Side-chain swaps in a minibinder for an Rv0078-like regulator

The target is a transcriptional regulator Rv0078-like C-terminal domain-containing protein from Pseudomonadota: MSHRLHAISSKAKDPWRGFVDENIAYIEMALEPEIQRIFLRDGPAVLGDPSSWPSQSECNRSMTENLGRLKKDGVIIDVDPEGAARLLSGAALHAAQWIAHADNPAATSKHAVKAFKALLDGLLTRAKQGPARVSRAGRLERGD

The starting minibinder has 75 residues: GDKYLERFEPTDEFIKEVSESDLSPKEKAEKLIERALRMAEFYFDAKFEGGSDESLKELKKQFNQVLDEIEKVLQ

In silico complex, binder last:
Amino acid sequence: MSHRLHAISSKAKDPWRGFVDENIAYIEMALEPEIQRIFLRDGPAVLGDPSSWPSQSECNRSMTENLGRLKKDGVIIDVDPEGAARLLSGAALHAAQWIAHADNPAATSKHAVKAFKALLDGLLTRAKQGPARVSRAGRLERGD
Amino acid sequence: GDKYLERFEPTDEFIKEVSESDLSPKEKAEKLIERALRMAEFYFDAKFEGGSDESLKELKKQFNQVLDEIEKVLQ
């Protein structure tokens, strides 16, 4: 999911939408019963904390590459791609764990996805933000 | 034939090799879980690329075989 979708999304005609969809798909994996088995029982019992799993290191690397490309293309603000990747992949992992342990995973997933989208939007340059956000945020920023 | 599974050693051969190895139960479980995580990634790649229903069913079937083997190893 994360690594292959990152490669595919980086070739999409709208790379930002592809990047967003990829992260949402990662978080929503936590709704699958098979993923819940890994996250709740078998994975932690054997590998320890999911943040230390080899697959998480691969996700960080792939996300760093995607964010670097988005930065080069002027889509996201001037931040260190590795730093942003570590924060975002950590947030996505935590969201997945939250959903997998939740009393109501479907409802929790909706909250997590909405919040994660808001975090991602914070990375957009002013020129790439949606019309409603750009018009309001731009006015306030100009008013400093 | 499944292009997503072609990147993997055949699942039944992989499970047999792990099961017959001299590895500790923990080491066996680690290998199985790492395989399962990579297969989960490919399953969702196939799903988002519009993979055939047959391919998705086969990927999920083999994914579940690995999960079941993890349970055997962990007792």

The site is mostly helical. The target offers nonpolar surface around M1, L5, A25, Y26 and M29, and again around I38, V46 and L47, alongside the charged R4, E32, E34, R37, R41 and D42. The binder faces it with helices 2 and 3.

All structures and effects here are computed, and none has been confirmed by experiment. Each mutant is built on, and compared with, the best design so far, called the incumbent.

1. R7->D + I33->H. Binder R7 is a loop residue with no steady target contact, while I33 in helix 2 rests on target G43, V46 and L47. The predicted effect is negative. No reliable binding arrangement emerges, possibly because polar histidine suits that nonpolar patch poorly.

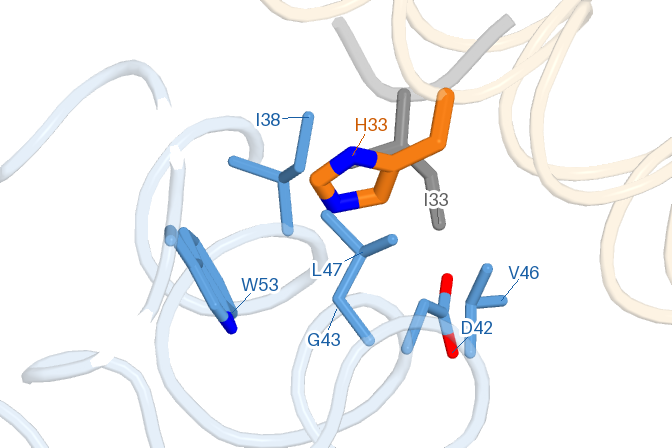
I33->H near target G43, V46 and L47, with the old side chain gray, the new one orange and target residues blue. Each close-up shows one of several predicted models, with close polar atoms joined by dashes; the text counts only contacts that most of the models share.

2. P10->D + F42->L. Neither the loop proline nor the helix 2 phenylalanine touches the target consistently. The predicted effect is neutral, and the starting design stays. The replacements form no lasting contacts either, which probably explains the indifference.

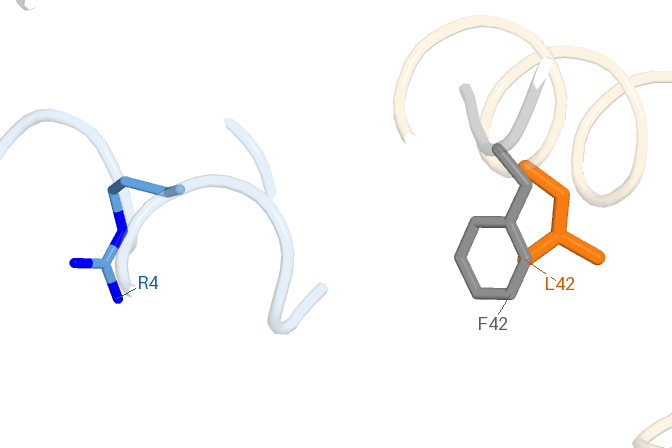
F42->L, shown with target R4.

3. D45->T + F63->Y. In helix 2, D45 grazes target M1 and R4; in helix 3, F63 lies against target E34 and I38. The prediction is essentially unchanged, so neither swap is kept. Tyrosine trades target I38 for I35, threonine finds no steady partner, and binder D68 loses its salt bridge to target R37.

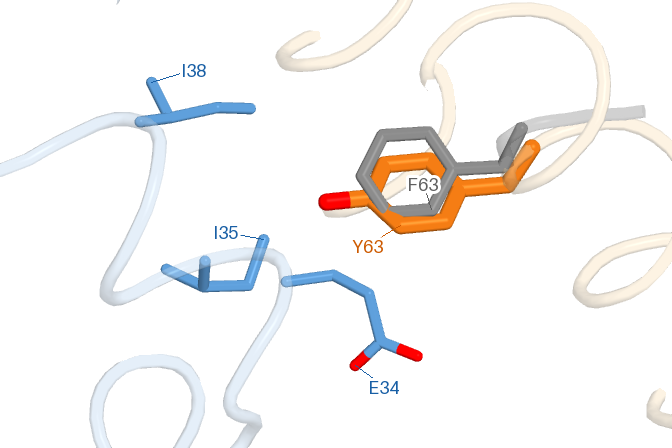
F63->Y beside target E34, I35 and I38.

4. I33->F + E71->G. Binder I33 covers the target's V46 patch, and E71 in helix 3 forms salt bridges with target R37 and R41. The pair has a negative predicted effect, and the binder's placement becomes uncertain. Phenylalanine may be too bulky, while glycine removes a charge and tends to loosen helices.

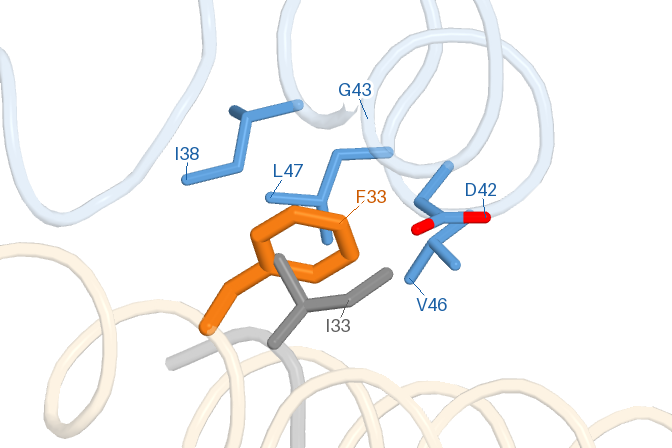
I33->F with target G43, V46 and L47.

5. F48->V + F63->L. F48 in helix 2 contacts target M1 and A25, and binder F63 meets target E34 and I38. The predicted effect is strongly positive, making this mutant the incumbent. Valine only brushes A25 and leucine keeps E34, while binder Y43 gains packing and a hydrogen bond with target E32. Smaller side chains may let the helices settle better, though neither swap can be credited alone.

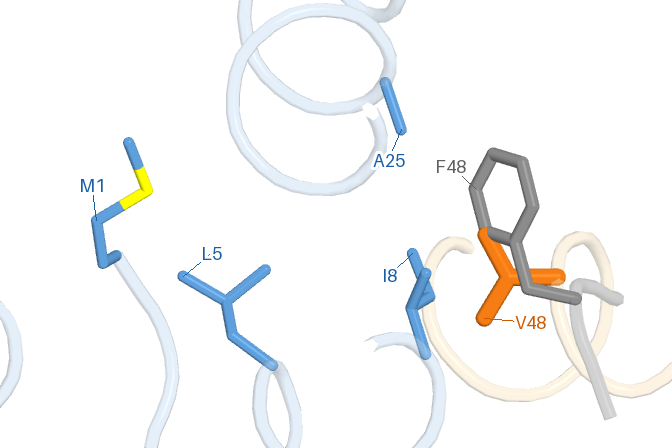
F48->V near target M1, L5, I8 and A25.

6. D45->E + L67->F. Binder D45 now forms a salt bridge with target R4, and L67 in helix 3 nestles among target E34, R37, I38 and D42. Here the predicted effect is strongly negative. Glutamate scarcely touches R4, and binder K60 loses its salt bridge to target E34. Phenylalanine keeps leucine's neighbors, so the contacts do not readily explain the size of the drop.

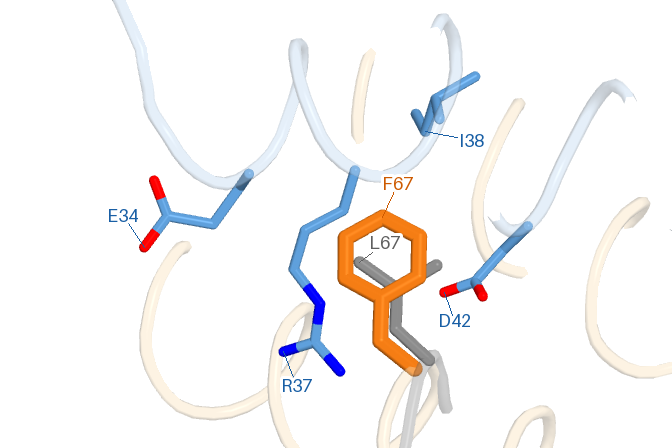
L67->F among target E34, R37, I38 and D42.

7. D45->I + L56->F. Binder D45 pairs with target R4, whereas L56 in helix 3 has no steady target contact. The predicted effect is positive, and both swaps join the incumbent. Isoleucine lies against R4, binder L37 regains target I38, and F56 stays off the interface. The salt bridge from binder K60 to target E34 disappears here too, so it looks dispensable. Nonpolar contact may suit R4, although F56 could contribute indirectly.

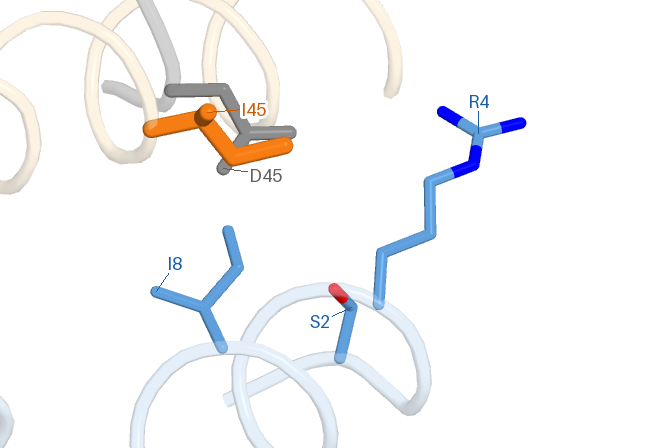
D45->I with target S2, R4 and I8.

8. F44->L + E71->L. F44 in helix 2 spans target M1, L5, E22, A25, Y26 and M29, while binder E71 bridges target R37 and R41. The prediction comes out negative. L44 no longer reaches M1 or E22, and L71 merely skims the arginines. Reduced coverage and lost charge pairing are both plausible causes.

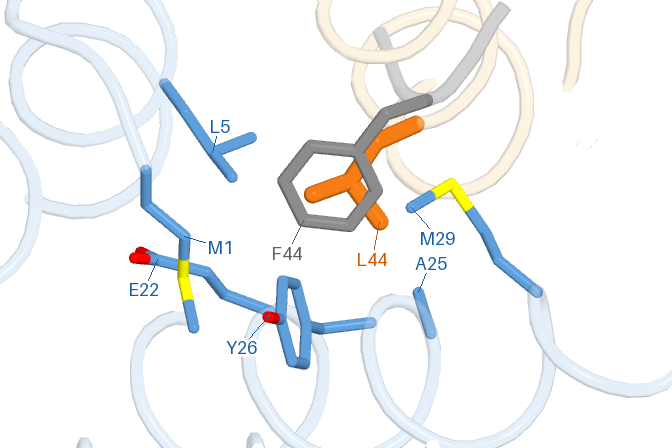
F44->L amid target M1, L5, E22, A25, Y26 and M29.

9. E41->Y + L74->F. E41 in helix 2 hydrogen-bonds to target S2, and L74, late in helix 3, grazes target A45 and V46. A strongly negative predicted effect follows. Tyrosine bonds to the backbone of target L5 and contacts E22 and M29, while phenylalanine meets target D42 and V46. The binder shifts and its F44 loses L5 and E22, suggesting that tyrosine competes for the same surface.

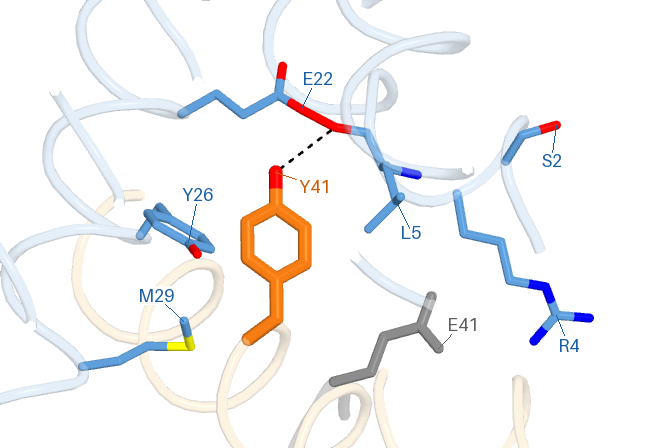
E41->Y near target S2, L5, E22 and M29.

10. L63->Q + E71->Q. Binder L63 leans on target E34, and E71 pairs with target R37 and R41. The predicted effect is negative by a wide margin. Q63 retains E34, but Q71 exchanges the salt bridges for a hydrogen bond to target D42, and binder F44 loses some packing. Glutamine resembles glutamate in shape, so the missing charge is a reasonable suspect.

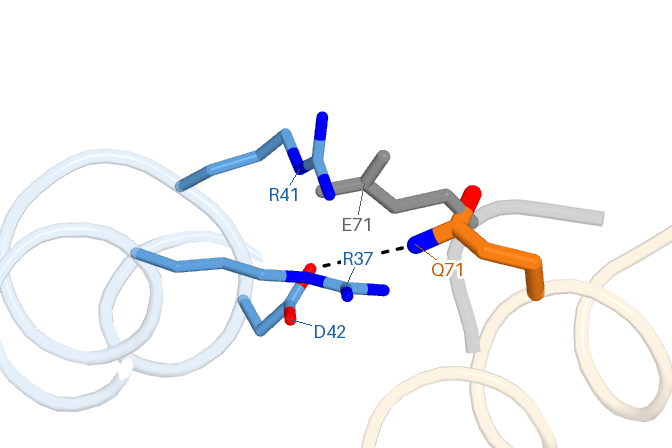
E71->Q beside target R37, R41 and D42.

11. E30->R + K47->P. Both sit in helix 2, with E30 against target V46 and K47 lightly touching target E32. Their predicted effect is strongly negative. Arginine moves onto target L47, proline has no steady contact, and binder Y43 loses its hydrogen bond to E32. Proline probably distorts the helix near Y43 and F44.

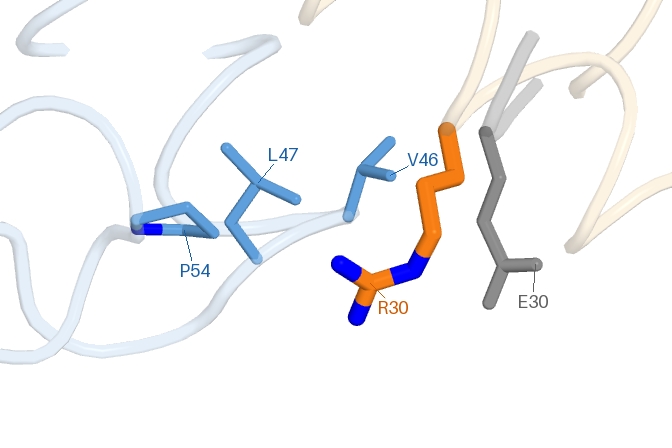
E30->R with target V46, L47 and P54.

12. A40->L + N64->L. A40 in helix 2 just reaches target M29, I35 and I38; N64 in helix 3 hydrogen-bonds to target E34 and R37. The result is a negative predicted effect. L40 presses against target M29, I35 and F39, but the L64 side chain cannot form hydrogen bonds. That loss may outweigh the added packing, or L40 may crowd the interface.

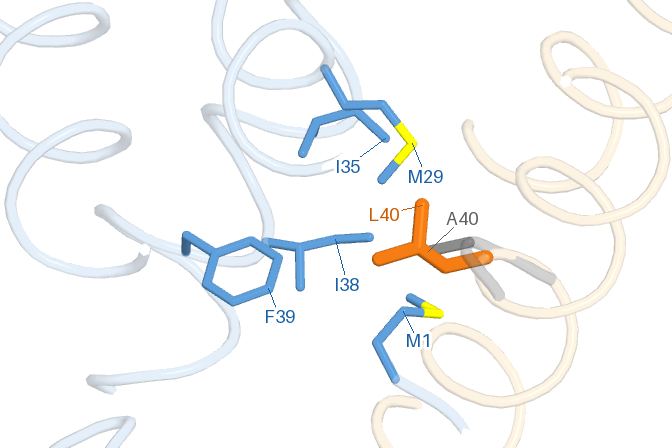
A40->L near target M29, I35 and F39.

13. D68->Q + L74->K. In helix 3, D68 forms a salt bridge with target R37, and L74 brushes target A45 and V46. The prediction is sharply negative. Glutamine hardly touches R37, which also loses its hydrogen bond with binder N64. Lysine pairs with target D42 but sits close to positively charged R41. Both swaps make the binder more positive near these arginines, which is likely unfavorable.

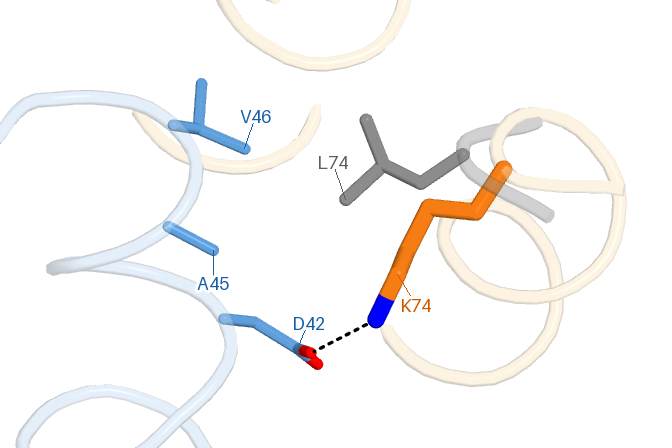
L74->K beside target D42, A45 and V46.

14. F42->Y + E71->R. Binder F42 now rests on target R4, and E71 holds target R37 and R41. This mutant's predicted effect is negative. Tyrosine adds a hydrogen bond to R4, but R71 gives up the salt bridges and faces a like charge at R41, probably the larger influence.

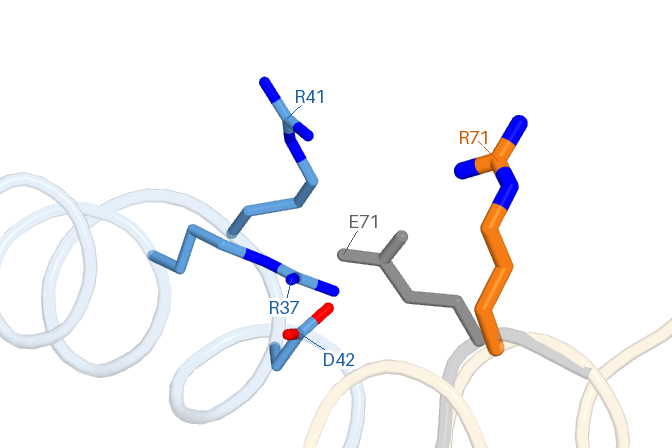
E71->R with target R37, R41 and D42.

15. E41->D + L74->K. Binder E41 bonds to target S2, while L74 makes glancing contact with target A45 and V46. The predicted effect is negative. Aspartate bonds to the backbone of target M1 and S2, and lysine only grazes target D42 and A45. As in mutant 13, binder N64 loses its bond to target R37, hinting that K74 disturbs how helix 3 sits.

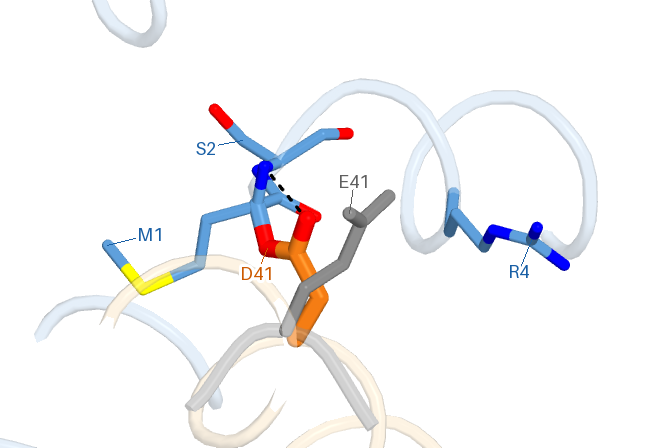
E41->D near target M1, S2 and R4.

16. I33->S + E49->M. In helix 2, I33 covers target D42, G43, V46 and L47, and E49 skims target I8. Together the swaps give a negative predicted effect. Methionine remains peripheral, while serine keeps only V46 and L47, so this small polar residue probably underfills the patch.

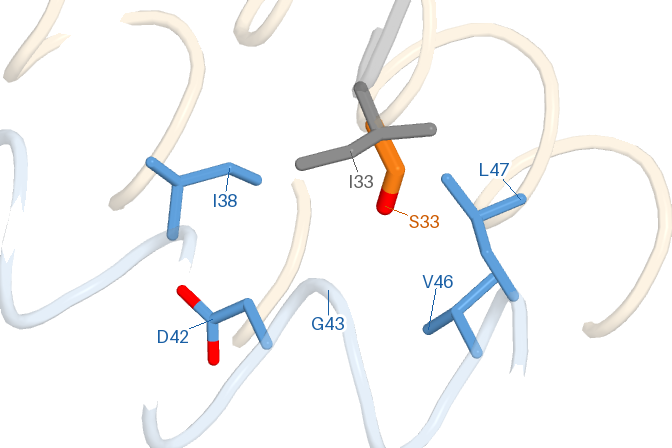
I33->S among target D42, G43, V46 and L47.

17. A36->L + I70->K. A36 in helix 2 sits against target I38, and I70 in helix 3 against target D42. The predicted effect is strongly negative, despite a new salt bridge from lysine to D42. Leucine keeps I38, but binder A29, I33 and F44 lose target V46, G43 and E22, respectively. Extra bulk at position 36 may wedge helix 2 away.

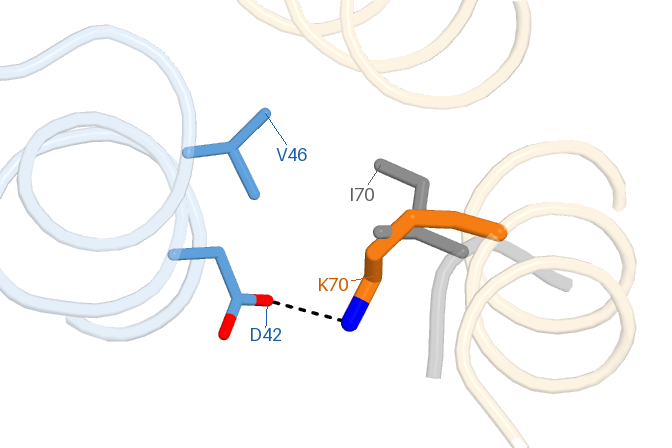
I70->K with target D42 and V46.

The best design overall is mutant 7, which carries D45->I + F48->V + L56->F + F63->L and is predicted to be far better than the start: GDKYLERFEPTDEFIKEVSESDLSPKEKAEKLIERALRMAEFYFIAKVEGGSDESFKELKKQLNQVLDEIEKVLQ

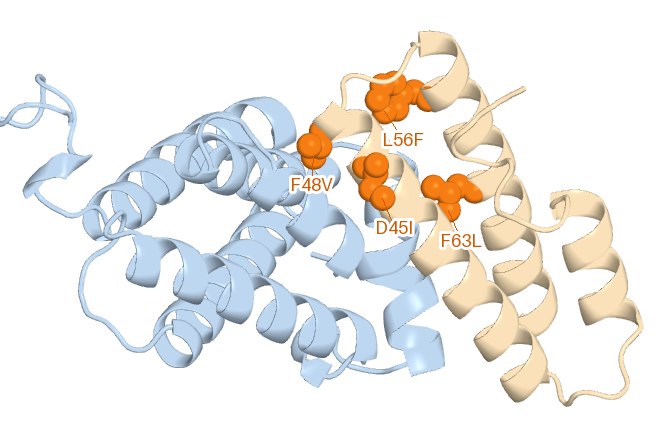
The final complex, with the target pale blue, the binder pale orange and the changed side chains as orange spheres.

The predictions favor a largely nonpolar face on binder helix 2, with I33 on the target's V46 and L47 patch, L37 against target I38, and aromatic F44 across the surface around target A25. Helix 3 supplies the nonpolar L67 and I70, plus the acidic D68 and E71 for the target's R37 and R41 region. Hydrogen bonds from binder E41, Y43 and N64 complete the interface.

Because swaps come in pairs, individual preferences remain inferences. The favored combinations are smaller aliphatic residues at binder positions 48 and 63, and isoleucine at 45 with phenylalanine at 56. The predictions argue against replacing I33, removing the acids at 68 and 71, placing lysine at 70 or 74, putting proline in helix 2, and adding bulk at 36, 40, 41 or 67.